Changing a nanobody against Protein C10, one residue at a time

The target was Protein C10, a eukaryotic protein, and the sequence used may represent one domain of it. The binding site lay mostly on helices, where methionines and other nonpolar residues mixed with a few lysines.

Target sequence: MEPKTLTVDEARSAIREVVAAFNEPANLEKMNKARAEAGDDLAKMMQIVVPVALQIQTEVIKKYGFEPDNKGVMAFTMAIKAHSPNDEEISRLEAELKKKFLPQKKN

The binder was a nanobody of 116 residues, which began as: EVKLVESGGGLVQPGGSLRLSCAASGSIFRLYYMGWYRQTPGKQRDLVADIDIDGSTNYGDSVKGRFTISRDNTKNTVYLQMNSLKPEDTAVYYCYGALFPWLDYWGQGTQVTVSS

Modelled complex:
Amino acid sequence: MEPKTLTVDEARSAIREVVAAFNEPANLEKMNKARAEAGDDLAKMMQIVVPVALQIQTEVIKKYGFEPDNKGVMAFTMAIKAHSPNDEEISRLEAELKKKFLPQKKN
Amino acid sequence: EVKLVESGGGLVQPGGSLRLSCAASGSIFRLYYMGWYRQTPGKQRDLVADIDIDGSTNYGDSVKGRFTISRDNTKNTVYLQMNSLKPEDTAVYYCYGALFPWLDYWGQGTQVTVSS
């Protein structure tokens, strides 16, 4: 697949939409539940958390020309990261998204 | 914890070659994407090349045909063969790796200098 790039304006718009999608109450609940089930087990995060995150992101990334699958989400992530070093808002929102995928300990 | 450690940078004359290596330690899982970015003083960090777990590659326009990225999934290691080096290739080269979307890591960087 040829690399897809975004302008800085597209990247800002896209990452804002992704963050908003994750913050919708139903999606936030799905993510919180998945992360709690996975705990600090990275294999479970890949099996449980990543598929939920994919579903949440698919409609957004399609609008920007990315395939609605794991490769597409990774390509989208890379297109956003091209701007992170030089855009404070993108960097901040990227850090917020990263937190949703950090392993956490179970009680 | 995952750490990326770069090696292979240095000083080289125009037209010369260098090979960069980056090993990911602390992960029992293969990283989905590995690759290289570079940055010159006062400029943005630019993609040089990346490679996914299946071996699909992507190159920045200014390096196509001169640089080759490859990976060894058994060692979680990525390599960048840099040929026909030019002064404009002078930069700090950063290793990058992503385990899955948004969970990623950066190396500390290695200097490559192309000068007469």

Every structure and outcome here came from a prediction model, and no binding was measured. Residues are numbered sequentially along each chain, not by an antibody scheme. Each variant made one change to the best design so far, initially the starting nanobody, and was compared with it.

1. Changing Y to P at position 96, at the base of CDR3, left predicted binding about the same. Tyrosine had rested against target M78 and K81, whereas proline touched only M78. Small contacts came and went elsewhere, and the aromatic ring seemed dispensable. The starting design was retained.

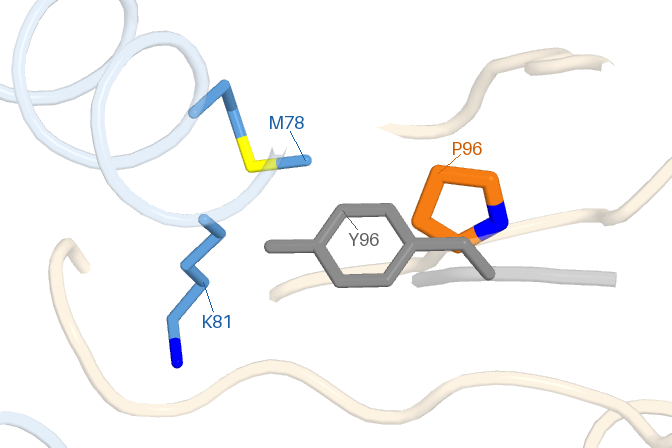
Y to P at position 96 near target M78 and K81, with the old side chain gray, the new one orange and target residues blue. In every panel, a dashed line is a polar contact in that particular model; the text follows the consensus of the predictions, so the two can differ.

2. With W to V at position 102, in CDR3, the nanobody was far less likely to bind, by the model. Tryptophan had filled a largely nonpolar pocket formed by target I15, F76, T77, I80, E94, L97 and F101, and hydrogen-bonded to target Q57. Valine was probably too small to fill it, though this variant could not be placed reliably.

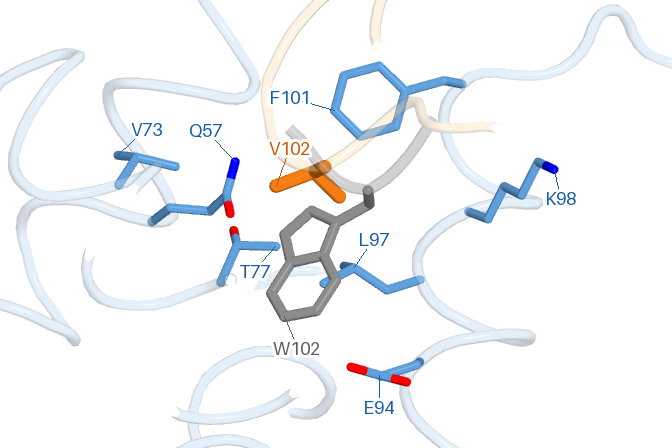
W to V at position 102, with target Q57, T77, L97 and F101.

3. L to N at position 103, also in CDR3, gave a poorer predicted binder. Leucine had only grazed target K98, F101 and L102, and the model was unsure how the asparagine variant sat. Such light contacts did not explain the decline.

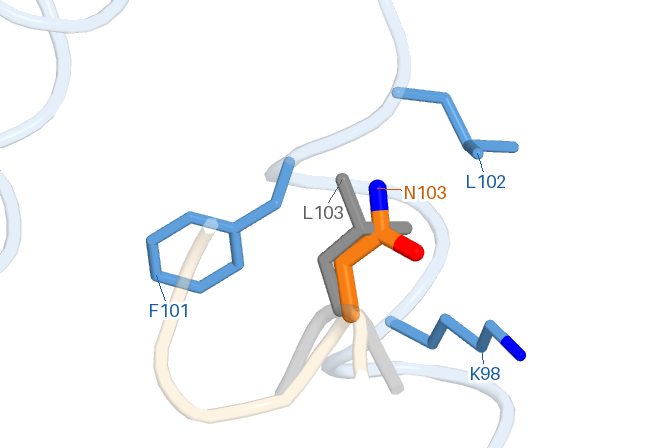
L to N at position 103, with target K98, F101 and L102.

4. The modelled interaction got weaker with W to D at position 102. Aspartate still hydrogen-bonded to target Q57 and touched target F101, but lost the rest of the pocket. That bond apparently could not make up for replacing a broad ring with a small charged group.

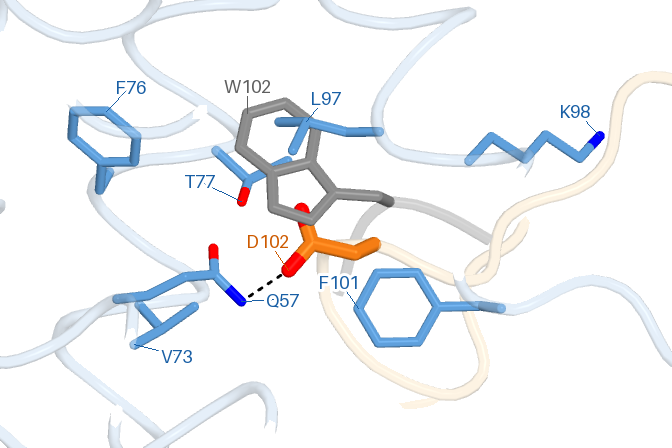
W to D at position 102, with target Q57, F76, L97 and F101.

5. W to Y at position 102 scored about level with the starting design. Tyrosine lay against target T77, L97 and F101, without the hydrogen bond to Q57. Another large, flat ring seemed able to do much of the same work. With no gain, tryptophan stayed.

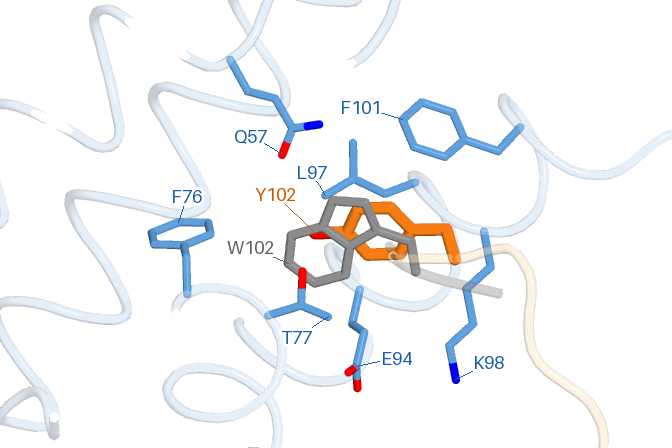
W to Y at position 102, with target Q57, T77, L97 and F101.

6. After Y to E at position 96, the nanobody was expected to be a weaker binder. Glutamate formed a salt bridge with target K81 but gave up target M78, and binder D104 lost its backbone hydrogen bond to target K98. An exposed salt bridge competes with water, and this one may not have repaid those losses.

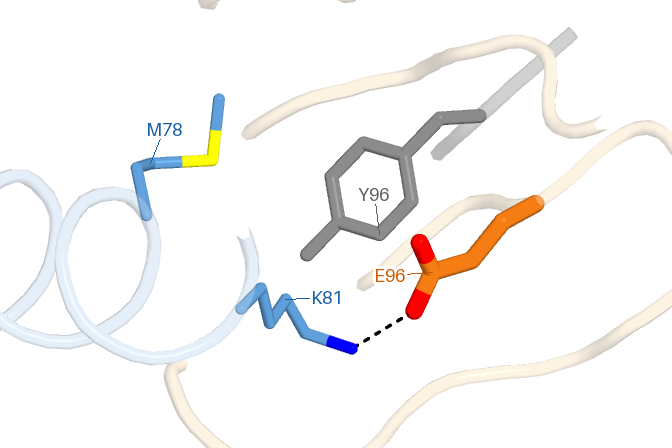
E in place of Y at position 96, beside target M78 and K81.

7. A to L at position 98, in CDR3, made the modelled interaction much stronger. Alanine had scarcely reached target M74, while leucine fitted against target M74, T77 and M78. Binder D50 also met M78, although binder F100 left target F101. Leucine probably filled a gap over the flexible, oily methionines. This variant became the best design so far.

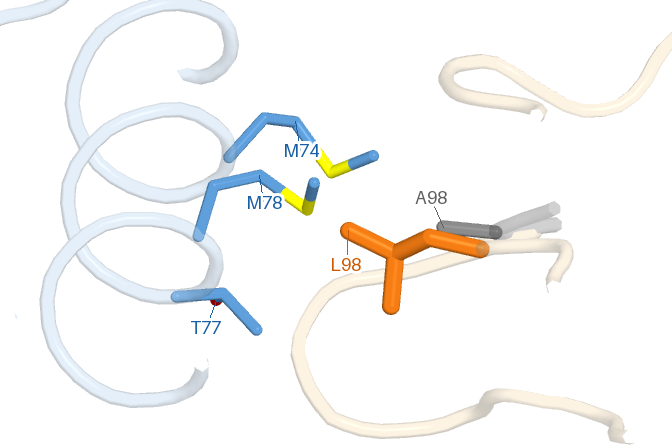
A to L at position 98, with target M74, T77 and M78.

8. L to I at position 98 scored below the new best design. Isoleucine kept target M78 and touched K81, but lost M74 and T77. The two side chains are the same size, so shape was the likely cause: isoleucine branches nearer the backbone.

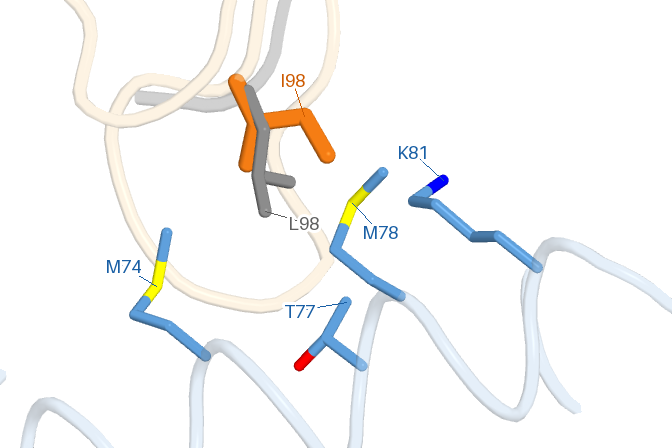
L to I at position 98, with target M74, T77, M78 and K81.

9. The model judged W to L at position 102 less likely to bind. Leucine lay against only target L97 and K98, with no bond to Q57, and binder D104 lost its backbone hydrogen bond. Being nonpolar did not seem sufficient for this pocket.

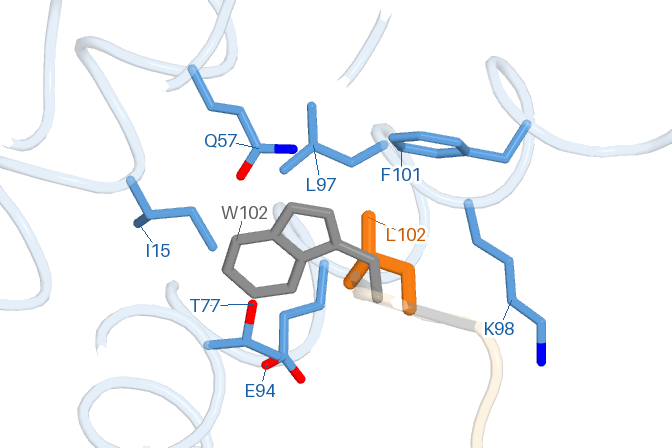
W to L at position 102, with target Q57, L97, K98 and F101.

10. Y to L at position 96 made little difference to the modelled interaction and was not kept. Leucine merely brushed target M78 and K81, which tyrosine had leaned on. As with proline, an uncharged replacement was tolerated, suggesting that this packing contributed little.

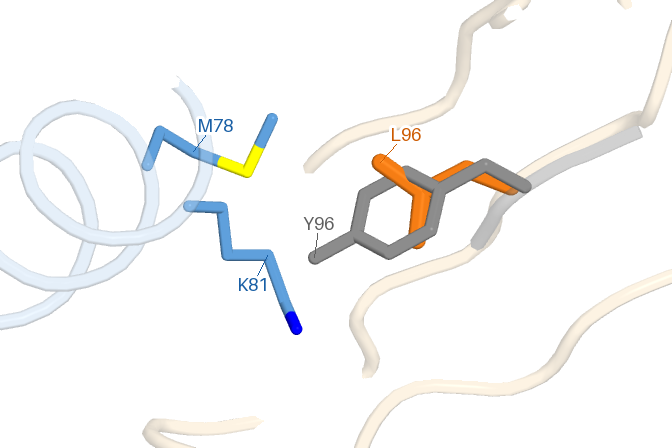
Y to L at position 96, with target M78 and K81.

11. W to I at position 102 produced a much poorer predicted binder. Isoleucine touched target L97, K98 and F101 but missed Q57, F76 and T77, and the backbone hydrogen bond of binder D104 went again. Like valine, it branches close to the backbone, a shape that may have suited this pocket especially badly.

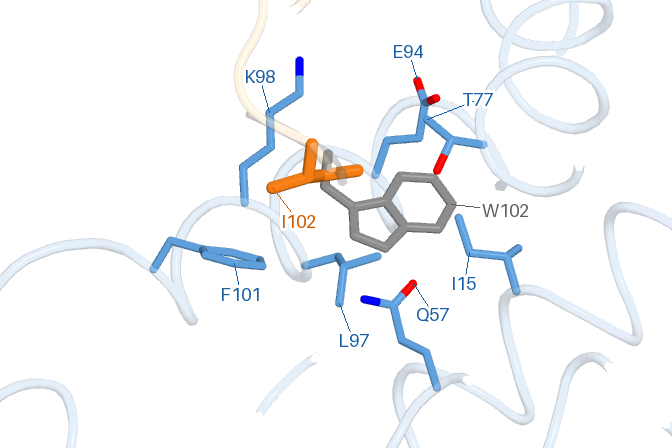
W to I at position 102, with target Q57, L97, K98 and F101.

12. W to Y at position 102, now alongside binder L98, again left the nanobody about as likely to bind, by the model. This time tyrosine hydrogen-bonded to target Q57 and contacted F76, T77, L97, K98 and F101. Since it matched tryptophan with or without that bond, the ring probably mattered more. Tryptophan was retained.

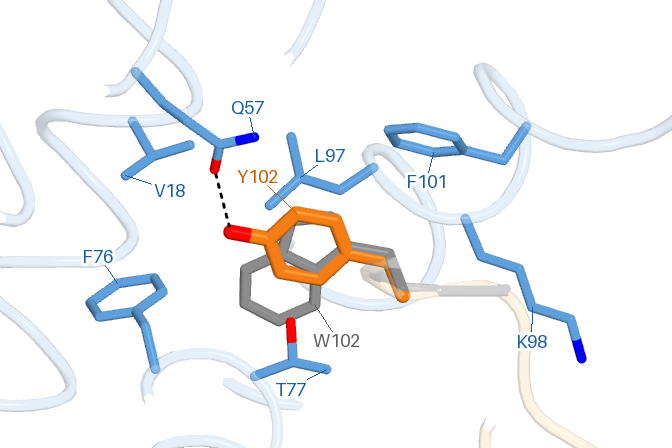
W to Y at position 102, with target Q57, F76, T77, L97 and F101.

13. L to F at position 31, in CDR1, was expected to give a stronger binder. Neither side chain made a lasting contact with the target, but neighboring binder Y32 gained one with target K71. The larger ring may have adjusted the loop, though the contacts left the cause uncertain. This became the best design so far, carrying F31 and L98.

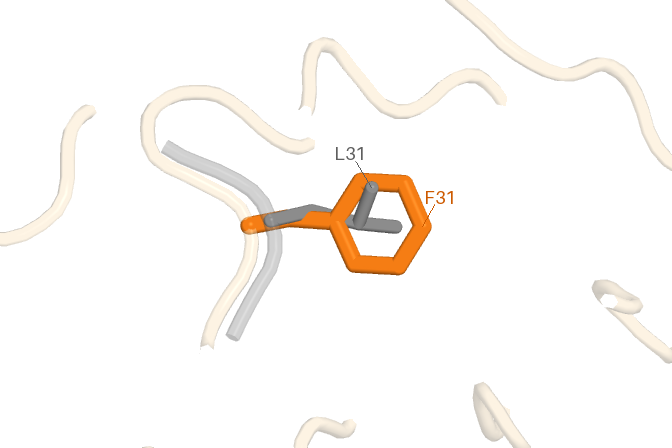
L to F at position 31, with no target residue near enough to draw.

14. Predicted binding hardly moved with F to A at position 100, in CDR3. Alanine kept target M46 and V50 and lost L42, while binder L99 picked up target M46 and binder P101 met target L54. These neighbors may have compensated for the missing ring. The change was not adopted.

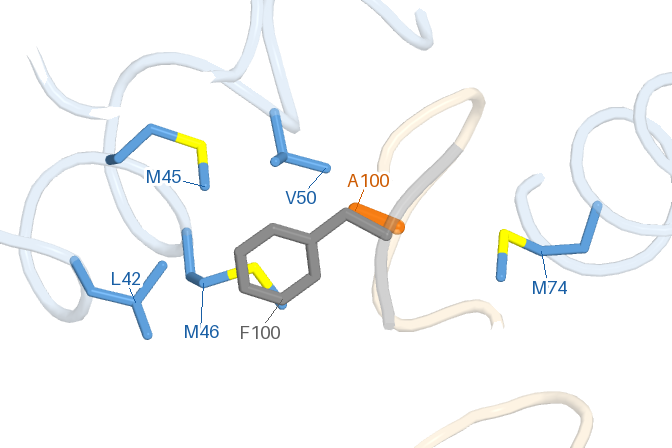
F to A at position 100, with target L42, M46 and V50.

15. I to S at position 28, in CDR1, scored far below the best design so far. Isoleucine had only skimmed target A43, and serine did the same to target L42. Next door, however, binder F29 lost its hold on target L42, A43 and M46. Isoleucine may therefore have kept F29 in position.

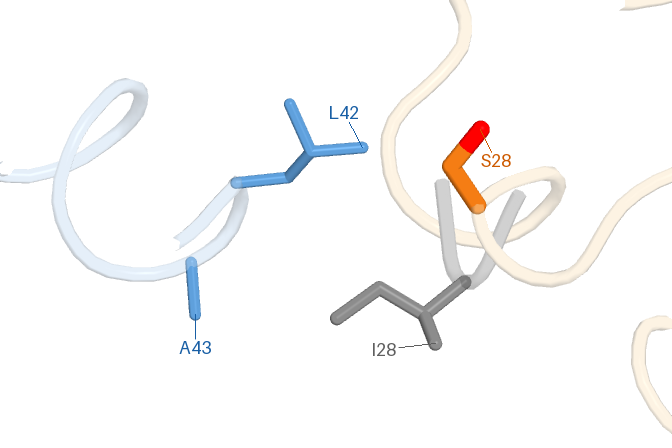
I to S at position 28, with target L42 and A43.

16. With L to Y at position 99, in CDR3, the modelled interaction became much weaker. Leucine had nestled against target L42, whereas tyrosine made only glancing contact with L42 and M74. Binder Y32 also lost target K71, and binder L103 lost target F101. The bulkier ring perhaps disturbed how the loops sat.

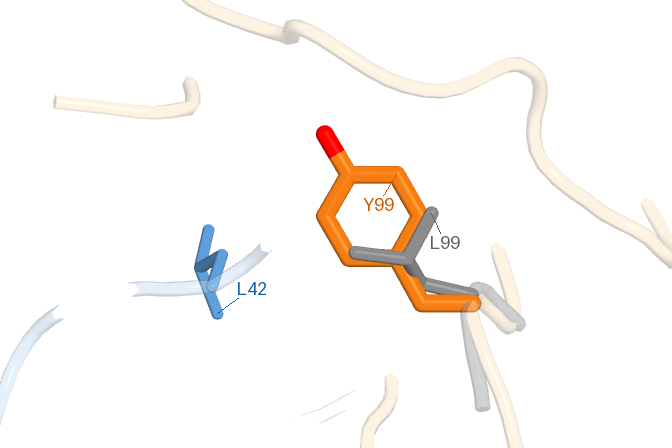
L to Y at position 99, with target L42.

17. L to R at position 98 was expected to be a far weaker binder. Arginine still reached target M74 and M78 but lost T77, and the contact between binder Y32 and target K71 disappeared. A long, positively charged side chain was probably ill suited to a methionine patch beside target K81.

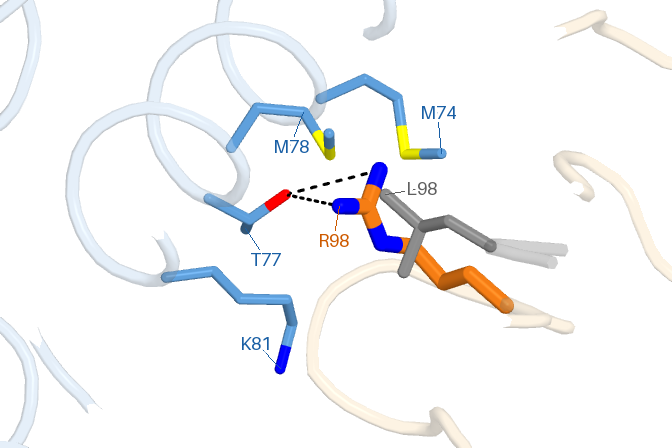
L to R at position 98, with target M74, T77, M78 and K81.

The best design overall carried two changes, A to L at position 98 and L to F at position 31. It was a far better predicted binder than the start, and the model was confident of its interface.

Final sequence: EVKLVESGGGLVQPGGSLRLSCAASGSIFRFYYMGWYRQTPGKQRDLVADIDIDGSTNYGDSVKGRFTISRDNTKNTVYLQMNSLKPEDTAVYYCYGLLFPWLDYWGQGTQVTVSS

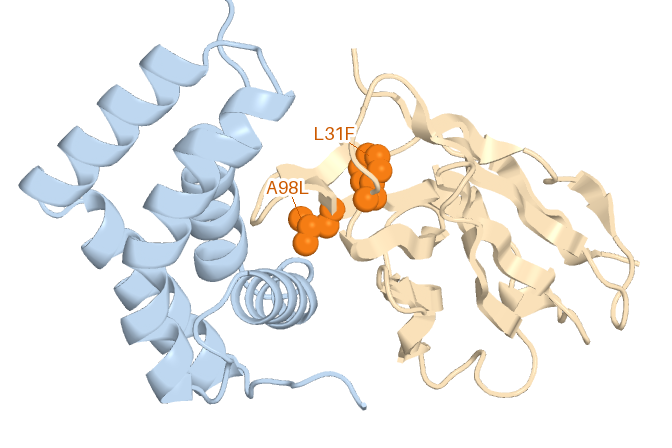
The whole final complex, with the target pale blue, the binder pale orange and the changed side chains F31 and L98 as orange spheres.

Against this target, the predictions favored nonpolar side chains of the right shape, chiefly in CDR3. Binder position 102 needed a large aromatic ring, tryptophan or tyrosine, in the pocket around target F76, T77, L97 and F101. Position 98 did best with leucine over target M74, T77 and M78. Leucine was also preferred at 99, against target L42, and at 103. In CDR1, I28 and F31 were favored despite little or no direct contact, probably because they supported their neighbors. Binder F29, Y32, Y33, P101 and D104 also contacted the target, the last through salt bridges with target K81 and K98, but were never varied.

Position 96 tolerated proline or leucine, and position 100 tolerated alanine. The predictions argued against charged residues at 96, 98 and 102, isoleucine at 98, aliphatic residues at 102, tyrosine at 99, serine at 28 and asparagine at 103.